# Side-chain replacements in a minibinder against a Klebsiella PAAR protein

Target, from a PAAR domain-containing protein of Klebsiella pneumoniae: VAELESMLQRPVLHIFRGATIGSLTRHGGVIRETSGKSTLDGHYSARVGDKVVYPDGREATIICGAGKGRVMHGESMALVGSMLDNGDEIISTPQGCQMFVFREGDALPDGFLTVPGDKH

Starting binder, 68 residues: GKKTVNITLRKDKDGNLYFRKFIRSKKSSFEIEYKLPKSQISKINYDDFGLDDEEVRLFKKALKKLLQ

Computed backbone of the complex, before any changes:
Amino acid sequence: VAELESMLQRPVLHIFRGATIGSLTRHGGVIRETSGKSTLDGHYSARVGDKVVYPDGREATIICGAGKGRVMHGESMALVGSMLDNGDEIISTPQGCQMFVFREGDALPDGFLTVPGDKH
Amino acid sequence: GKKTVNITLRKDKDGNLYFRKFIRSKKSSFEIEYKLPKSQISKINYDDFGLDDEEVRLFKKALKKLLQ
């Protein structure tokens, strides 16, 4: 109890929120469908592999997410901050119920917001 | 590497449930927080939280204690 309470006193450094249907991207895309059935705040939660749709009908694919921090039936949860295969980024989410919190001294789970092949 | 998981629950003054899952392993340390409106407490879908069977047991034990 005392150790857990001490850990909660460390300053918060980063907050990352799950992306869902209705999440927007920096260059005007939106998540309109998801492949999974999990929800956040009544919104279907997006995961790596899901599509973002643009006003002109083009699509892009979400290519990174929470990694081992949250796997939903074999694919990681997409987040605000997740990148797309066209270089765009998810920047908002309509859900307010879920967040990852990283405090001073914390370490990211494997694959957290890691774009495949980015570390050549 | 072994993983340690701690689960805490609390209610706010409006009856909303706050669930925190703290994960520590050799390679990672972080927390996931969820807010569940009081109208949803009686019909929780545990898949939405990403809990394995043992974590569901811990959650249910903590919830029962909180609601007593």

The site centres on target strand Q98–R103 and the loops around target T39, R70 and P109. The binder's third strand pairs with this strand through backbone hydrogen bonds, a binder loop carrying D47 and D48 reaches target R70 and T39, and the binder's second strand meets the target's N-terminal residues.

All structures and binding changes described here are computed, and none is measured in the laboratory. Each set of replacements is made in the working design, the best so far, and compared with it.

## 1. S28N/F30Y/D48E/G50D

For the S28N/F30Y/D48E/G50D variant, the interface is predicted to bind worse. Binder F30 lies against target G69, F100, F102 and P109, whereas the more polar tyrosine loses G69. The longer E48 still hydrogen-bonds to target T39 but loses a bond to its backbone, and N28 only grazes target P109. New contacts from E48 and D50 to target R70 apparently do not compensate.

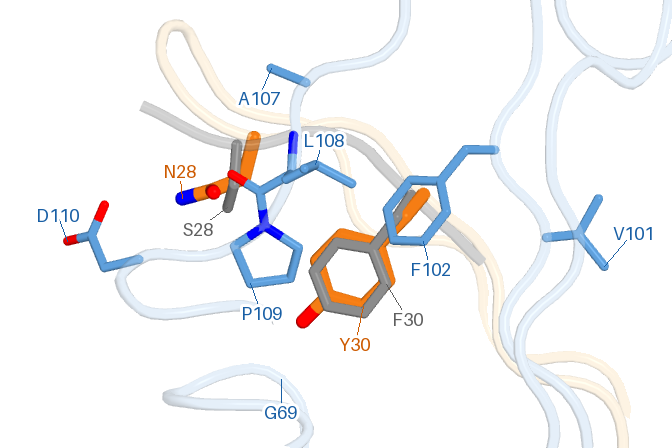
Binder F30Y and S28N near target G69, F102 and P109, with old side chains gray, new ones orange and target residues blue. Here and below, any dashes link polar atoms that lie close in one sampled model; only those that persist from model to model count as bonds in the text.

## 2. E31L/I32R/E33Y

When E31L/I32R/E33Y is introduced into the working design, predicted binding declines sharply. Strand pairing persists, but L31 cannot form the salt bridge to target R103. R32 still lies against target F100 while bringing a positive charge close to target R70, so repulsion may contribute. Y33 retains the contacts with target M99.

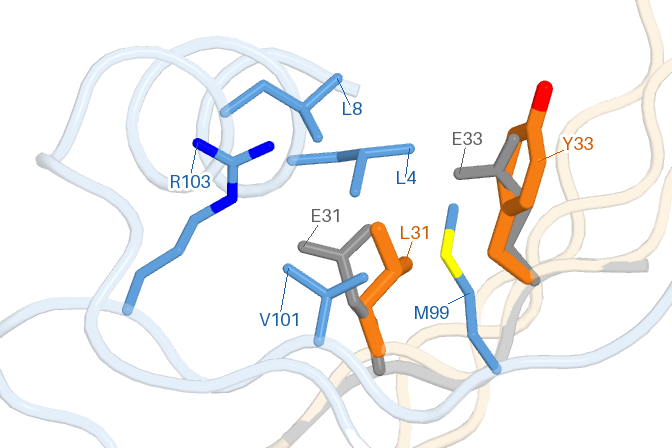
Binder E31L and E33Y with target L8, M99, V101 and R103.

## 3. R24H/S29N/F30Y/Y34A

Following R24H/S29N/F30Y/Y34A, the target is expected to be bound far worse. The replacements affect side chains that meet target E3 and M7 (binder R24), D106 (binder S29), the F100/F102 patch (binder F30) and Q98 (binder Y34). The complex cannot be modelled reliably, so the new contacts are unknown.

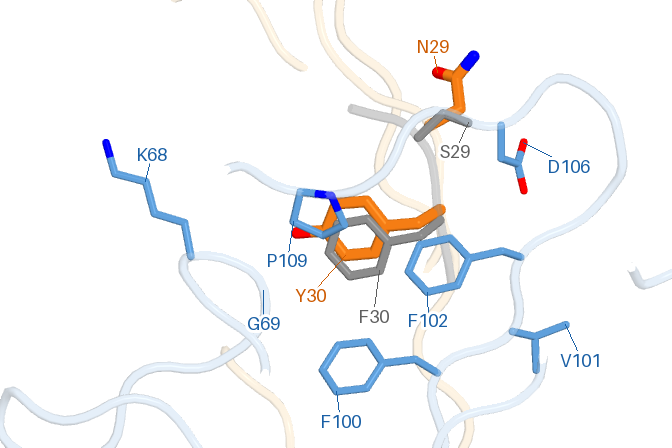
Binder F30Y and S29N with target F100, F102, D106 and P109.

## 4. E33I/P37K/F49L

The E33I/P37K/F49L variant has an interface predicted to bind better. I33 keeps the backbone bond and packing with target M99 and also reaches target V101. A branched, nonpolar residue favors strand geometry and plausibly suits these neighbors better than glutamate. K37 adds a salt bridge to target D41, while position 49 remains only marginally in contact with target R70. All three replacements are carried forward.

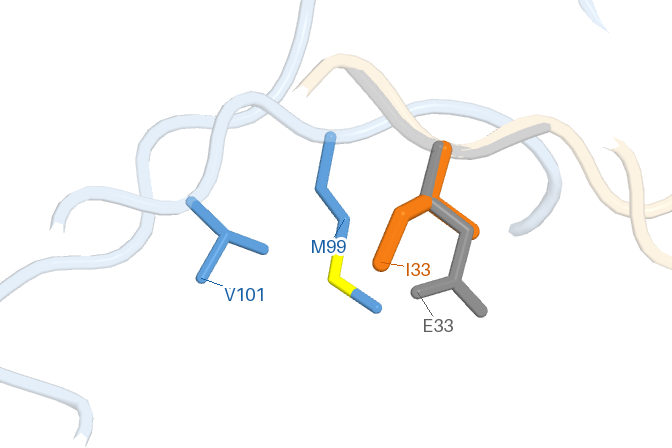
Binder E33I with target M99 and V101.

## 5. K35I/D48Y

With K35I/D48Y in the working design, modelled binding declines steeply. I35 preserves the backbone bond to target C97. Y48 extends to target L40 and bonds through the backbone to target R70, but gives up both hydrogen bonds to target T39. Binder D47 also loses its bond to target S38. Disruption of this polar network is a likely cause.

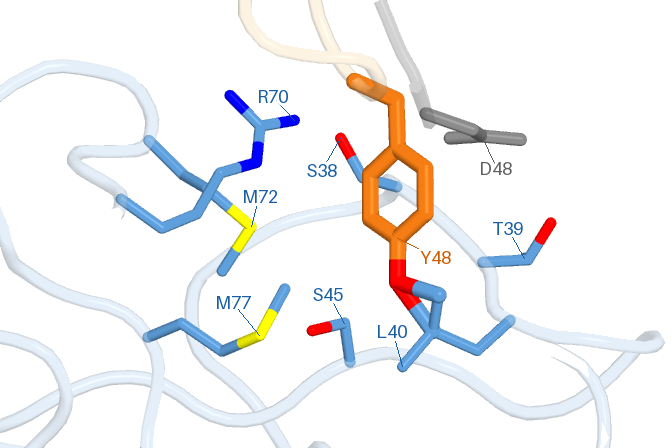
Binder D48Y with target S38, T39, L40 and R70.

## 6. I33L/K37H

After I33L/K37H, the target is predicted to be bound about as well as by the working design, which is retained. L33 covers target M99 and V101 as isoleucine does, suggesting that either aliphatic shape fits. H37 makes no stable contact, so the salt bridge to target D41 appears dispensable.

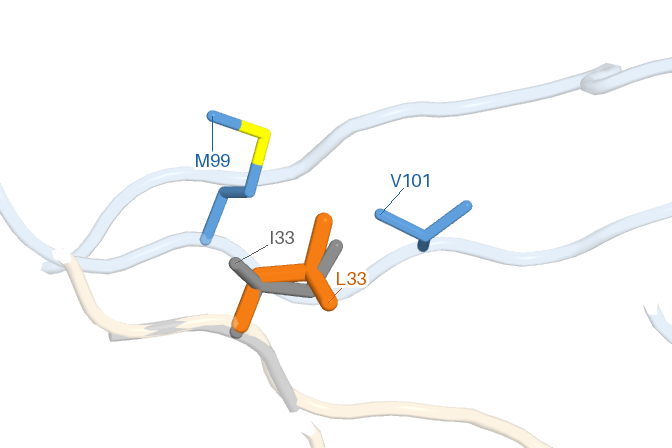
Binder I33L with target M99 and V101.

## 7. N6M/E31W/I32V/K37Y

For N6M/E31W/I32V/K37Y, the computed interface binds worse. W31 spreads across target L4, M7, L8, V101 and R103, but the salt bridges from binder positions 31 and 37 disappear, as does the packing of binder R24 on target M7. M6 and V32 keep their partners, target L4 and F100. The bulky indole may unsettle neighboring contacts.

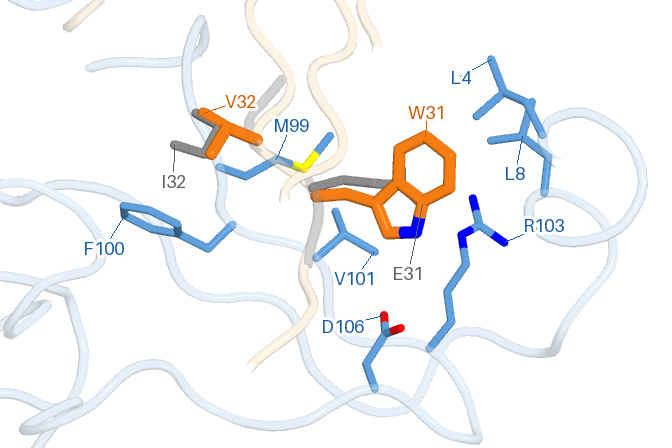
Binder E31W and I32V with target L4, L8, F100, V101 and R103.

## 8. S29H/F30I/E31F

Introducing S29H/F30I/E31F causes a large decline in predicted binding. These consecutive strand positions give up the hydroxyl that bonds to target D106, the ring beside target F100 and F102, and the carboxylate paired with target R103. No dependable binding geometry emerges, and the three effects cannot be separated.

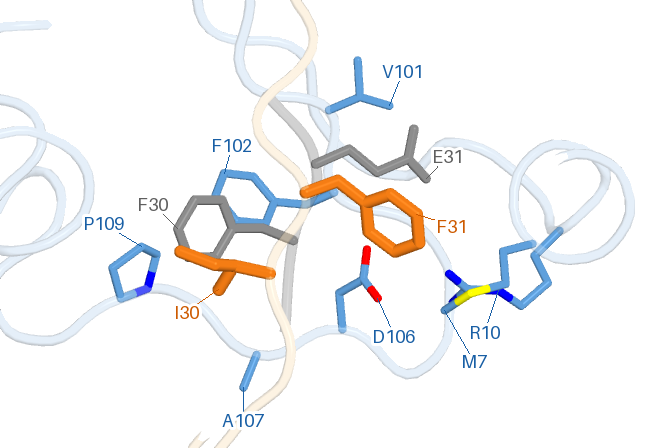
Binder F30I and E31F with target V101, F102 and P109.

## 9. R20Y/F22W/E31M

Following R20Y/F22W/E31M, the target should be bound about as well as before, according to the prediction. M31 trades its side-chain contacts with target V101 and R103 for packing on target M7 and L8. W22 adds target E3, Y20 removes a positive charge near target R103, and binder R10 pairs with target E5. These changes may offset the lost salt bridges at binder positions 31 and 37. The working design is unchanged.

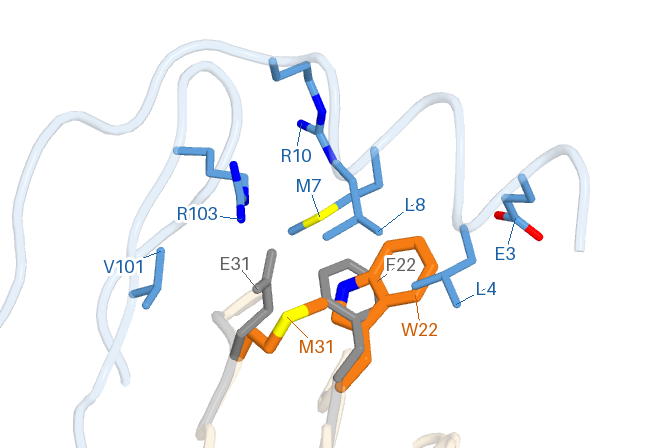
Binder E31M and F22W with target E3, L4, M7, L8 and R103.

## 10. Y34L/K35S/G50Q

For the Y34L/K35S/G50Q variant, the interface is predicted to bind far worse. L34 still meets target Q98, S35 keeps the backbone bond to target C97, and Q50 gains packing on target R70. The losses are indirect, including the bond from binder D47 to target S38 and the salt bridge from binder K37. Replacing glycine may strain the binder loop, but the contacts do not clearly explain so large a drop.

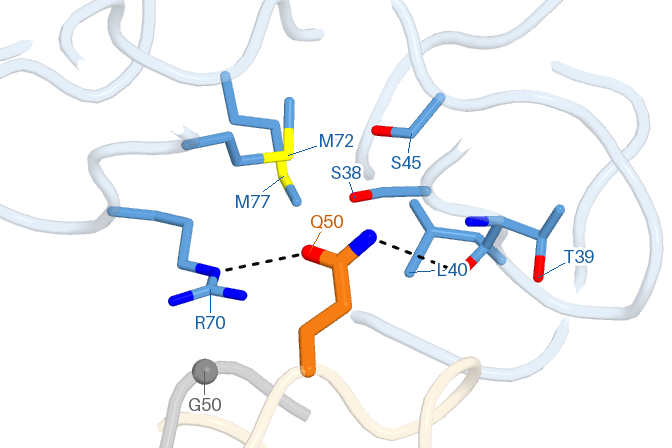
Binder G50Q with target S38, T39, L40 and R70.

## 11. K27M/S29Y/E31D/L49F

When K27M/S29Y/E31D/L49F enters the working design, computed binding falls markedly. Y29 reaches target R10 but loses the hydrogen bond that the small serine makes to target D106. The shorter D31 keeps the salt bridge to target R103 yet no longer packs against it or target V101. M27 and F49 remain peripheral. A looser fit along the strand may be responsible.

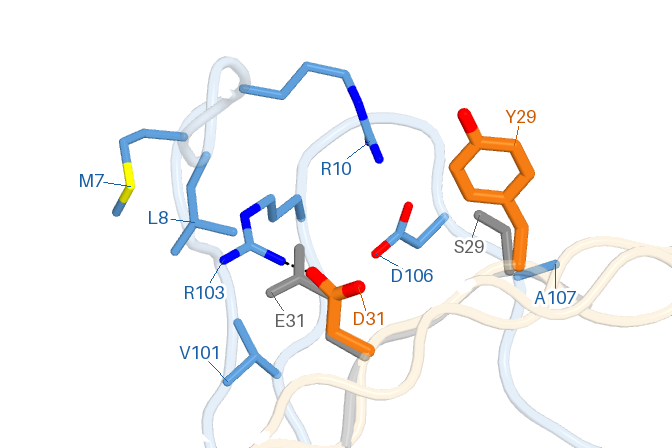
Binder S29Y and E31D with target R10, V101, R103 and D106.

## 12. S25T/K35E

Following S25T/K35E, the target is expected to be bound better than by the working design. T25 makes no lasting contact, and E35 keeps the backbone bond to target C97 despite the charge reversal. The salt bridge from binder K37 to target D41 is lost. The contacts do not account for the gain, and both replacements are carried forward.

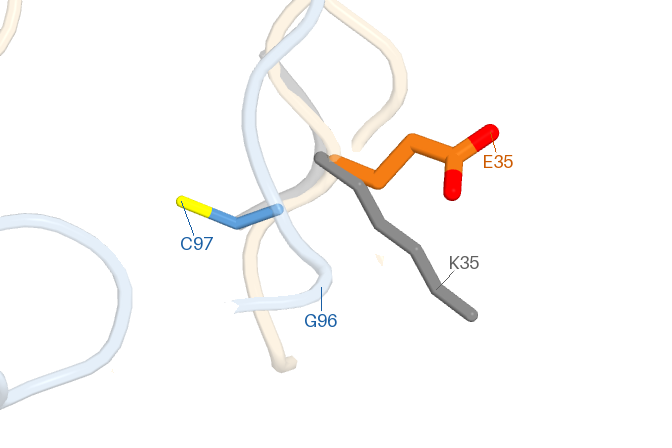
Binder K35E with target G96 and C97.

## 13. N6R/F19L/Y34H/E35K

The N6R/F19L/Y34H/E35K variant is predicted to form a better-binding interface. H34 retains target Q98 and adds target C97, against which the restored K35 also packs. R6 still meets target L4, and L19 has no persistent contact. A closer fit at this end of the paired strands may help, although no replacement is isolated. This becomes the working design.

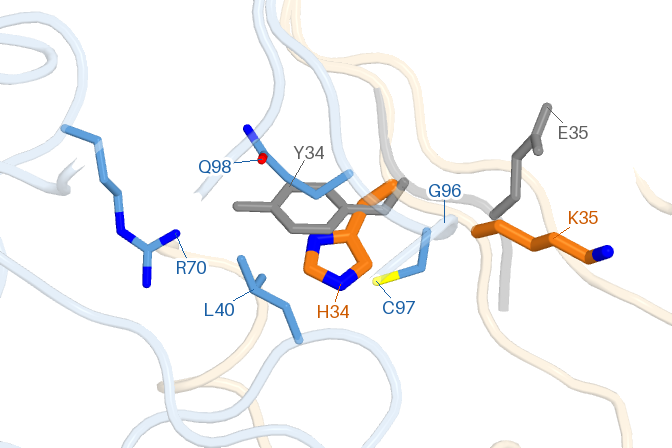
Binder Y34H and E35K with target G96, C97 and Q98.

## 14. R6M/E31Y/D48E/L49F

On introduction of R6M/E31Y/D48E/L49F, predicted binding declines greatly. Y31 exchanges the salt bridge to target R103 and packing on target V101 for contact with target L8. E48 reaches target L40 and D41 but loses both hydrogen bonds to target T39, and binder D47 loses its bond to target H73. M6 and F49 contact much as their predecessors do. Aspartate's shorter reach may suit this target loop better.

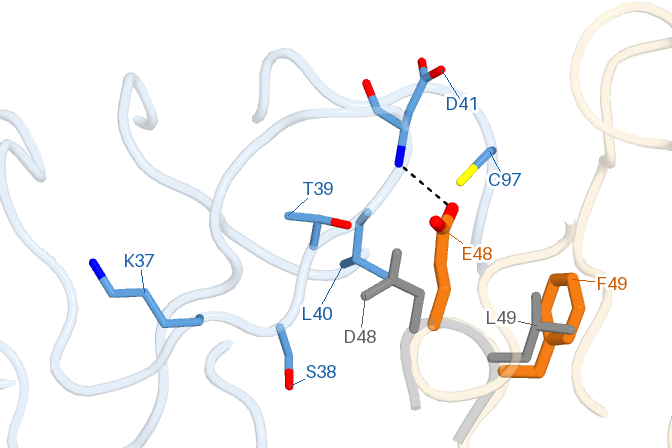
Binder D48E and L49F with target S38, T39, L40 and D41.

## 15. G1S/Y18I/Q40K/K60E

After G1S/Y18I/Q40K/K60E, the target is modelled as bound better than by the working design. None of these positions contacts the target consistently, before or after, and binder R6 and F22 lose packing on target L4 and L8. An effect on the binder's own fold or charge distribution is possible, but the contacts offer no explanation. All four replacements are kept.

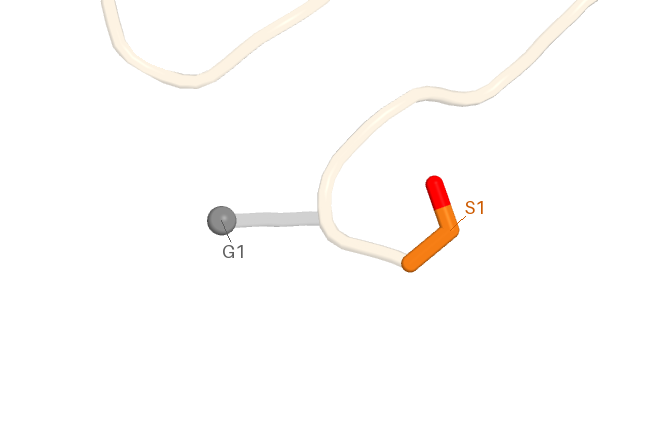
Binder G1S, with the old binder laid onto the new pose and no target residue near enough to draw.

## 16. F30N/E31D/D47G

For the F30N/E31D/D47G variant, the interface is predicted to bind much worse. The small, polar N30 loses target F100 and only brushes target G69, F102 and P109. G47 keeps the backbone bond to target R70 but has no side chain to bond with target S38 and H73. D31 retains glutamate's contacts, so positions 30 and 47 are the likelier causes.

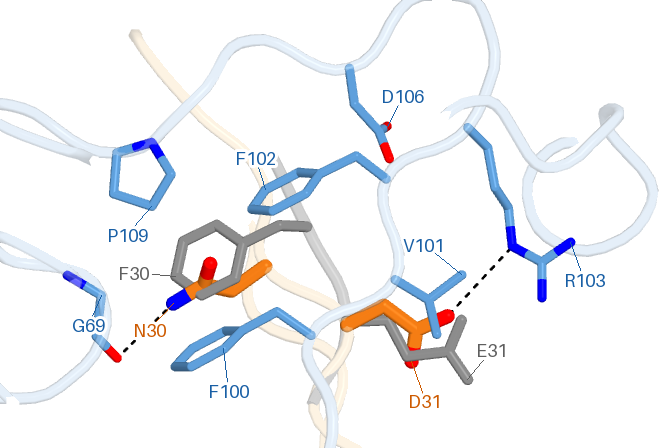
Binder F30N and E31D with target G69, F100, F102, R103 and P109.

## Final design and interface preferences

Design 15 is the best overall, with a confidently modelled interface and predicted binding far better than that of the starting binder.

Final sequence: SKKTVRITLRKDKDGNLILRKFIRTKKSSFEIIHKLKKSKISKINYDDLGLDDEEVRLFEKALKKLLQ

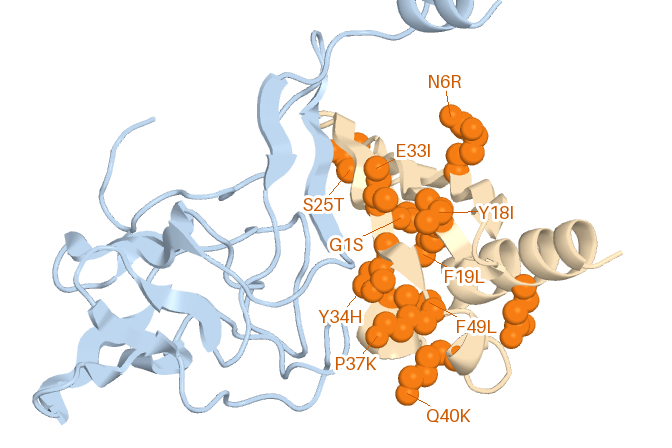
The final complex, with the target pale blue, the binder pale orange and side chains that differ from the start as orange spheres.

The predictions favor a binder strand that pairs with target C97, M99 and V101 and displays suitable side chains on both faces. On one face, binder F30 covers target G69, F100, F102 and P109, I32 adjoins target F100, and H34 meets target C97 and Q98. On the other, isoleucine or leucine at binder position 33 covers target M99 and V101, E31 pairs with target R103, and the small S29 bonds to target D106. Methionine at position 31 is tolerated in one combination, and the salt bridge from binder K37 appears optional.

Beside the strand, the predictions favor short carboxylates at binder positions 47 and 48, bonding to target S38, H73 and T39. They disfavor replacing binder F30, D48 or G50, enlarging S29, and placing an aromatic residue at position 31 or a positive charge at position 32 near target R70. Because every design combines several replacements, these preferences remain inferences.